# Mutating a minibinder against a bacterial exonuclease domain

Our target was a bacterial exonuclease domain-containing protein, possibly just one domain of it.

Here is its sequence: METPICNFTALDFETASGYRNSICQIGLVTVRNSCIKEKKTWLCRPPENFYWNNFTEIHGISAEMTKNEPSFAKIWPEMEKYISGCNVVAHNGFAFDFICLEQTLACYSLAMPKYTGYDTYRIYGMGLADCCLEYNIELNHHNALSDAMACARLFMMHQNTAV

And here is the starting binder, 87 residues long: QTALKSIKVSEDGDERIVDFLLRLADGSEARRIVRLRQRGRKAVMFDALEALQAFAKELGADIDDLTDPESQELLSRFIREFYAEDR

Here is the predicted structure of the unmutated complex.
């Protein structure tokens, strides 16, 4: 018998390039007692403020937009409290977002926190856009906050069916 | 001077087979075929790009230097298919 997870953090990262340590946008949503409570987003200056135009074409974030934004190392102290010791969910996070986090922290010589990870791709077996279409969830795809919101809703929905 | 000439993607069971063709500054061509576990399209894309960077480095090149229009179009199509259309 599975106990529903009512308290968790949903994450999404957008990247500037083909390197997993190039996080340029963060979406973070807290769910407490099965209710969305906080919605946070940051633009982040990636290493060297370096972008592949291919990624800018997809998510609309560019070097010009992030040249004066904080590095991930500057954001991390505020962000860490939502992750350390928490249930953390990301869509395809085991293969992407959690690896991006690990590599980005290593880039700045910061320690990876302990958390309990969950992955909505493992649960639903399809990409985020397909999930949102299937379950009629609004999505502004490749916007980190919108993607994190969709992930949170998918995980909440799964917890309801698991009861 | 190094240019990406093709990216060919196919499936074999639980794996994606990615076939890279580079043309080097001296005019020679080099091919690398990688097998990547199916872990979602975005993850496959990042694994493939990491493999391409490693391949380019072995040949004395850098993936960041693939700035010619043809290489960029191939990369953009690949990235769009696997990142933008995560279905």
């Amino acid at each position: 018998m599975e106990t529903p997870i009512c308290n968790f953090t949903a994450l999404d990262f957008e990247t500037a390039s083909g390197y997993r340590n190039s996080i340029c946008q963060i979406g973070l949503v807290t769910v407490r007692n099965s209710c969305i409570k906080e919605k946070k987003t940051w633009l982040c200056r990636p290493p060297e403020n370096f972008y592949w135009n291919n990624f800018t074409e997809i998510h609309g974030i560019s070097a010009e937009m992030t040249k004066n934004e904080p590095s991930f190392a500057k954001i991390w102290p505020e962000m860490e409290k939502y992750i350390s010791g928490c249930n953390v969910v990301a869509h395809n996070g085991f293969a992407f977002d959690f690896i991006c986090l690990e590599q980005t922290l290593a880039c700045y010589s910061l320690a990876m926190p302990k958390y309990t990870g969950y992955d909505t791709y493992r649960i639903y077996g399809m990409g985020l856009a397909d999930c949102c279409l299937e379950y009629n969830i609004e999505l502004n795809h490749h916007n980190a906050l919108s993607d994190a919101m969709a992930c949170a809703r998918l995980f909440m929905m799964h917890q309801n069916t698991a009861v | 001077q190094t240019a990406l000439k093709s990216i060919k993607v196919s499936e074999d069971g639980d794996e994606r087979i990615v076939d890279f063709l580079l043309r080097l500054a001296d005019g020679s061509e080099a091919r690398r075929i990688v097998r990547l576990r199916q872990r979602g399209r975005k993850a496959v894309m990042f694994d493939a790009l990491e493999a391409l960077q490693a391949f380019a480095k072995e040949l004395g090149a850098d993936i960041d230097d693939l700035t010619d229009p043809e290489s960029q179009e191939l990369l953009s199509r690949f990235i769009r298919e696997f990142y933008a259309e995560d279905r």

The site on the target combined aromatic residues, including Tyr19, Trp52, Phe55 and Phe96, with polar ones such as Glu14, Arg20 and Asn54. The binder met it with two helices and nearby loops. As we go, remember that all structures and effects on binding came from computational prediction, not laboratory measurement.

## Trial 1: L49D

When L49D was applied, binding was predicted to weaken sharply, so the starting design stayed. Leu49, in the binder's first helix, had rested against the target's Trp52. With aspartate there, the binder could not be placed reliably. The likely trouble was the cost of burying a charge beside an aromatic ring.

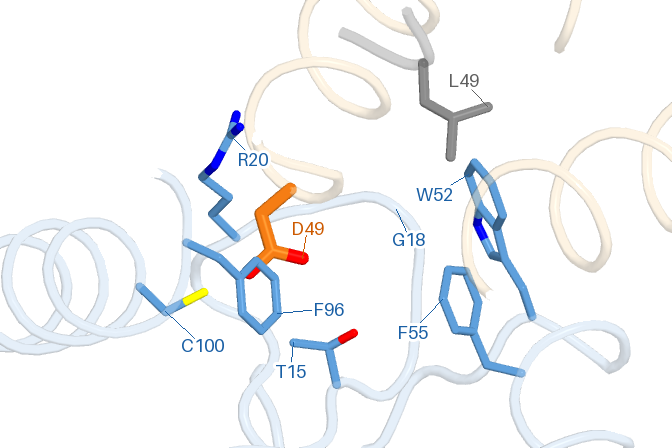
L49D laid onto the earlier pose near target Gly18, Trp52 and Phe55, with the old side chain gray, the new one orange and target residues blue. Here and below, any dashes link polar atoms that lie close in one sampled model; a bond that most other predictions lack is treated as absent in the text.

## Trial 2: Q53R

Once the binder took on Q53R, its predicted engagement was enhanced, and this became the best design so far. Gln53, also in the first helix, had only grazed the target's Tyr19. Arginine lay against that ring and hydrogen-bonded to the backbone of target Gly18, plausibly thanks to its longer reach and donor-rich tip.

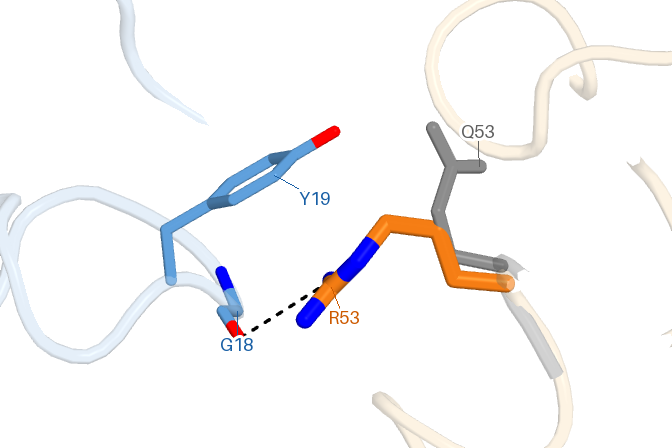
Q53R beside target Gly18 and Tyr19.

## Trial 3: R53F

For R53F, the computed call was weaker binding than the best design so far, and Arg53 stayed. Phenylalanine touched the target's Gly18, Tyr19 and Trp52, but could not donate the hydrogen bond to Gly18. Binder Gln72 also lost a hydrogen bond to target Asn54. Apparently, extra packing did not compensate.

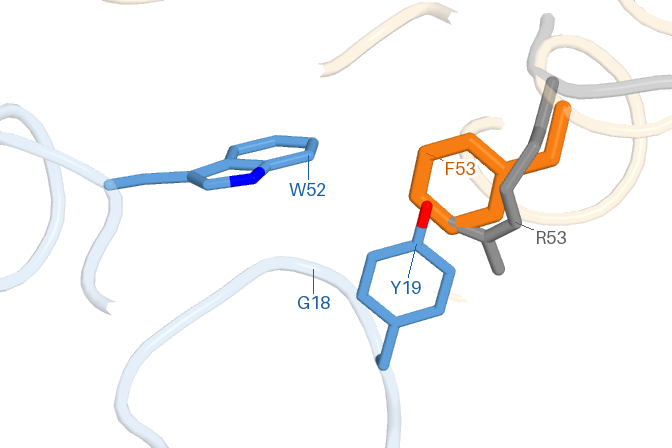
R53F with target Gly18, Tyr19 and Trp52.

## Trial 4: R53W and Q72L

With R53W and Q72L made, the binder was expected to bind far worse, and neither was kept. Tryptophan met the target's Trp52 and hydrogen-bonded to Tyr19 instead of Gly18. In the second helix, Leu72 gave up glutamine's bond to target Asn54 and found no lasting partner. Either mutation could have been responsible.

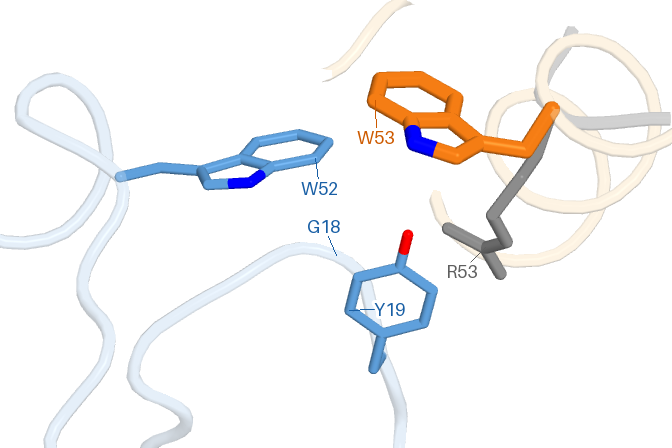
R53W with target Gly18, Tyr19 and Trp52.

## Trial 5: E50R and L75Q

E50R with L75Q was modelled as a large impairment, and the pair was dropped. Binder Glu50 had lightly touched the target's Arg20, while Leu75, in the second helix, had brushed Trp52 and Asn54. No dependable bound arrangement emerged afterward. You might suspect repulsion between the arginines, but the mutations were not separated.

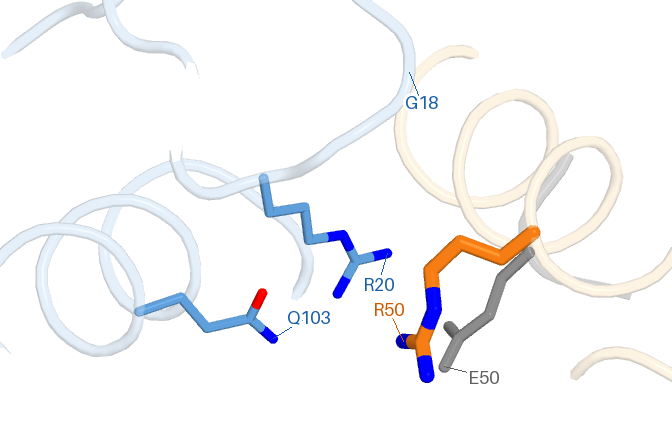
E50R near target Gly18, Arg20 and Gln103.

## Trial 6: E50Q

When E50Q was applied, predicted binding weakened greatly, so Glu50 remained in the first helix. Glutamine skimmed the target's Arg20 just as glutamate had, though binder Gln72 lost its bond to target Asn54. Those contacts hardly explained so large a drop. Perhaps the negative charge near Arg20 mattered even without close contact.

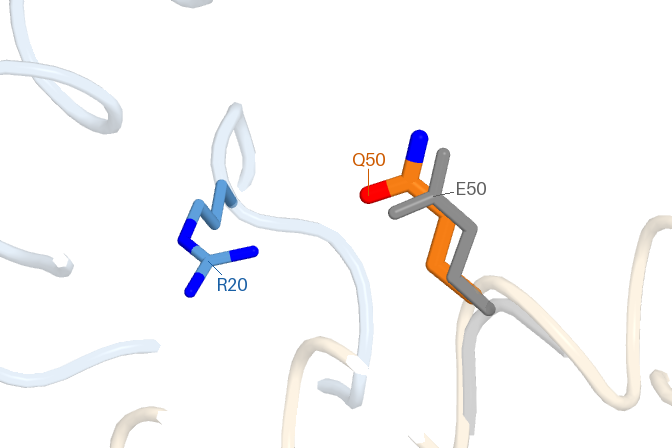
E50Q beside target Arg20.

## Trial 7: F46W

When the binder took on F46W, its modelled engagement was severely impaired, and Phe46 stayed. This first-helix residue had nestled among the target's Thr15, Gly18, Tyr19, Arg20, Phe55 and Phe96. Tryptophan kept those neighbours, but binder Arg39 and Ala43 lost touch with target Ala95. The larger ring may have pushed that edge away.

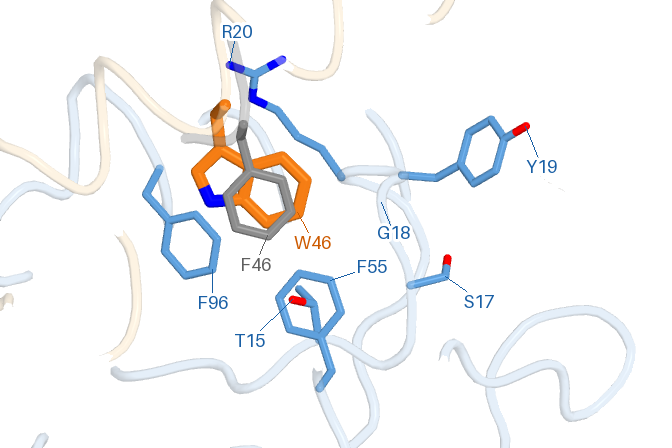
F46W among target Thr15, Gly18, Tyr19, Arg20, Phe55 and Phe96.

## Trial 8: R53K and D62Y

For R53K with D62Y, the prediction was much weaker binding, and both were discarded. Lysine preserved the charge and the contact with target Tyr19, but not the hydrogen bond to Gly18. Binder position 62, in a loop, had no consistent target contact before or after. That pointed toward the loss of arginine, without proving it.

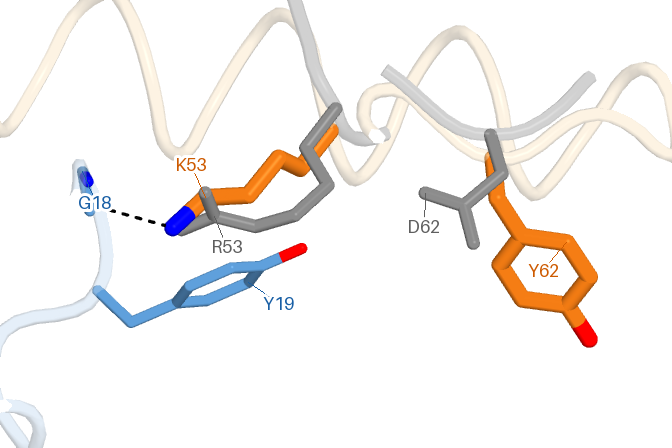
R53K and D62Y, shown with target Gly18 and Tyr19.

## Trial 9: A43T

With A43T made, the binder was predicted to bind far worse, so alanine stayed. At this first-helix position, threonine retained alanine's contact with target Ala95 and added a hydrogen bond to Asn92. Meanwhile, the backbone hydrogen bond between binder Arg39 and that same Asn92 disappeared. Added bulk probably disturbed the neighbouring loop.

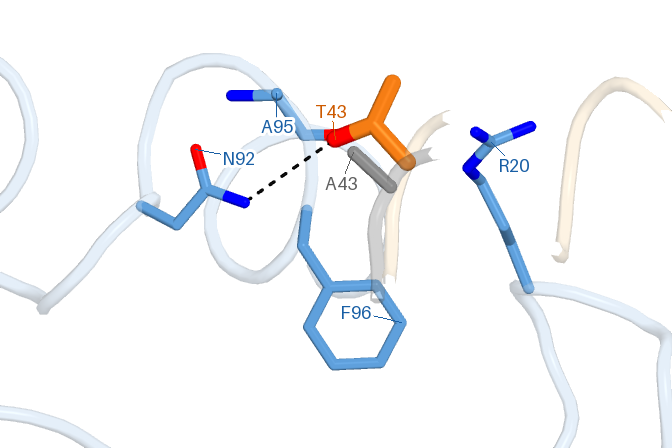
A43T near target Arg20, Asn92, Ala95 and Phe96.

## Trial 10: I79N

The computed effect of I79N was greatly reduced engagement, and it was not kept. Ile79, in the second helix, had leaned on the target's Trp52, Asn54 and Phe55. Asparagine left Trp52 and hydrogen-bonded to Asn54, while binder Gln72 and Ser76 lost their own bonds to it. This largely aromatic patch seemed to prefer a hydrophobic partner.

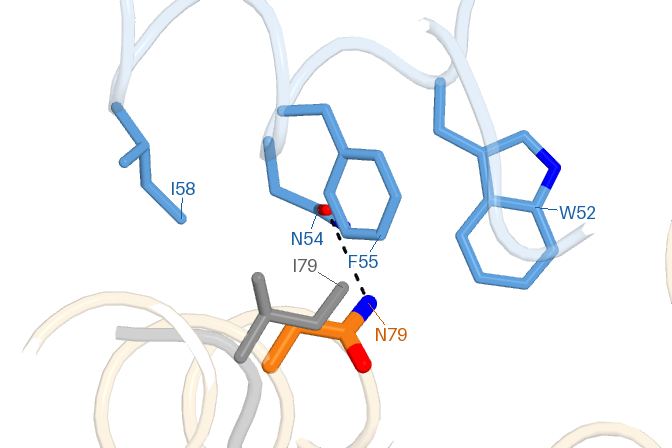
I79N with target Trp52, Asn54, Phe55 and Ile58.

## Trial 11: F46Y

F46Y came out of the prediction as a probable impairment, leaving Phe46 in place. Tyrosine hydrogen-bonded to the target's Thr15 and kept most of the packing, though not against Tyr19. As with tryptophan, the pocket may have had little room for anything beyond phenylalanine.

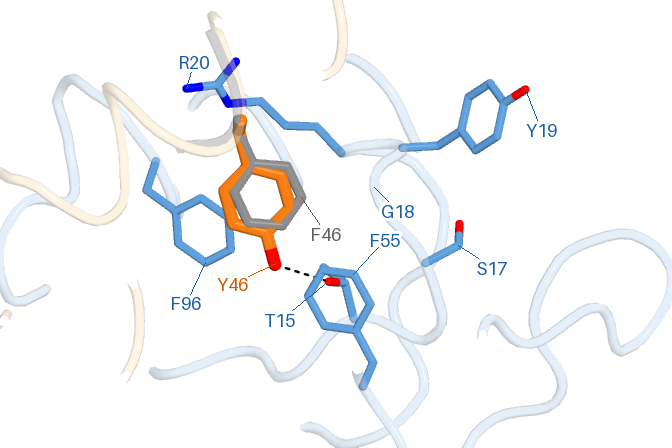
F46Y among target Thr15, Gly18, Tyr19, Arg20, Phe55 and Phe96.

## Trial 12: A43V and Y83L

When A43V and Y83L were applied, binding was expected to weaken, and neither went forward. Val43 still touched target Ala95, but binder Arg39 no longer did. In the second helix, Leu83 kept contact with target Ile58 and a backbone bond to His142, yet lost tyrosine's hydrogen bond to Glu14 and its packing against Phe55 and His142. Both mutations could have contributed.

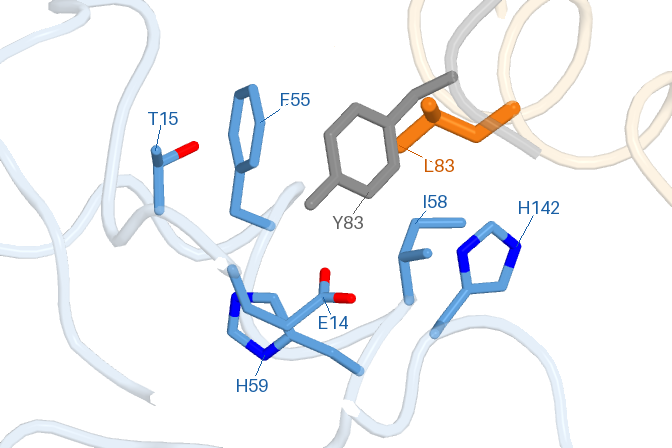
Y83L near target Glu14, Phe55, Ile58 and His142.

## Trial 13: A43N and R53I

Once the binder took on A43N and R53I, its predicted engagement fell steeply, and both were set aside. Asn43 hydrogen-bonded to target Arg20, while binder Arg39 lost its hold on Asn92 and Ala95. Ile53 met target Tyr19 and Trp52 but lacked the bond to Gly18. Both losses echoed earlier trials, though their shares remained unknown.

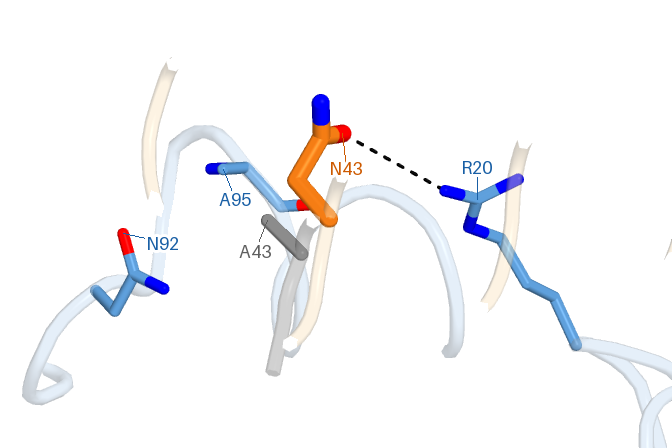
A43N with target Arg20, Asn92 and Ala95.

## Trial 14: L49F

For L49F, the computed call was improved binding, and Phe49 joined Arg53 in the best design so far. Phenylalanine kept leucine's contact with the target's Trp52 and also reached Gly18. A broader nonpolar side chain presumably filled this space better, which also fit the poor showing of aspartate.

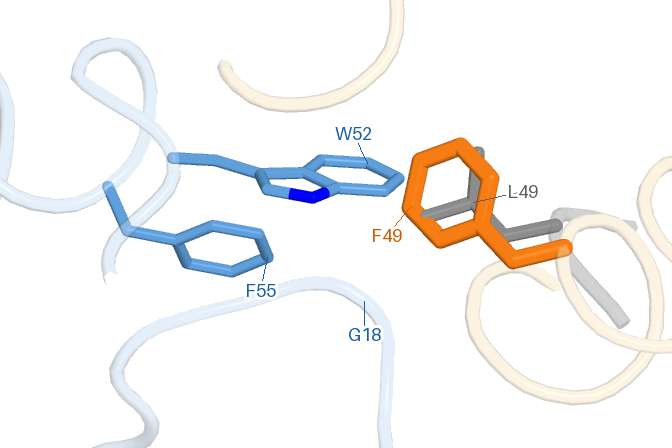
L49F beside target Gly18, Trp52 and Phe55.

## Trial 15: R39N and A84G

With R39N and A84G made, the binder was predicted to bind better, and both were kept. In the loop, Asn39 preserved the backbone bond to target Asn92 and the contact with Ala95, while removing a positive charge near Arg20. In the second helix, Gly84 lost alanine's contact with target Ile58 but kept the backbone bond to His142. Relief of repulsion was a plausible reason, although neither mutation was tested alone.

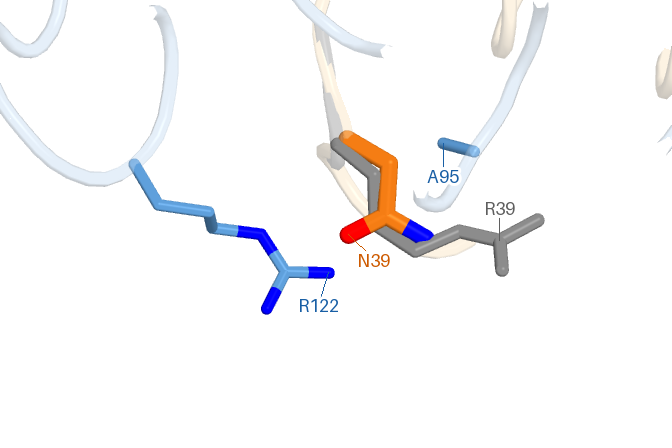
R39N near target Ala95 and Arg122.

## What this target wants from a binder

The best design overall carried R39N, L49F, Q53R and A84G. It was predicted to bind far better than the start, with a confidently modelled interface.

Here is its sequence: QTALKSIKVSEDGDERIVDFLLRLADGSEARRIVRLRQNGRKAVMFDAFEALRAFAKELGADIDDLTDPESQELLSRFIREFYGEDR

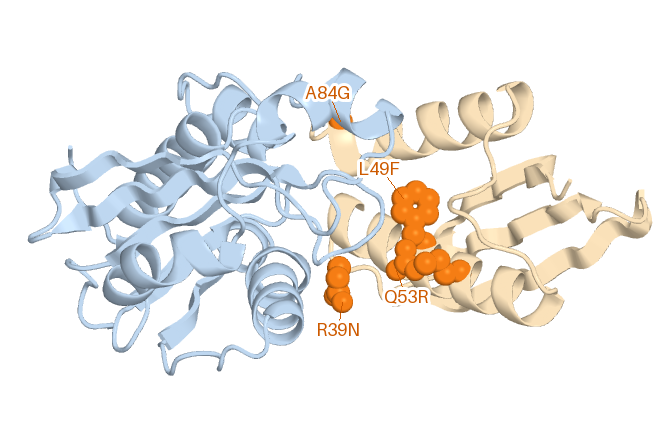
The whole final complex, with the target pale blue, the binder pale orange and side chains that differ from the start as orange spheres.

So what should you take away? In the binder's first helix, the predictions favored phenylalanine at 46 in the pocket by target Phe96, phenylalanine at 49 against Trp52, and arginine at 53 reaching the Gly18 backbone. They also favored negative charge facing target Arg20, where binder Glu50 and the untested Asp47 formed salt bridges in the final model. Neutral Asn39 nearby was favored together with Gly84.

In the second helix, they favored hydrophobic Ile79 against target Trp52 and Phe55. With less direct evidence, they supported polar Gln72 and Ser76 beside target Asn54, and Tyr83 reaching target Glu14.

The predictions argued against enlarging binder positions 43 or 46, placing an acid at 49 or a polar amide at 79, removing the acid at 50, or replacing Arg53. And be wary of a new hydrogen bond that displaces existing contacts: at 43, 46 and 79, such bonds came with weaker predicted binding.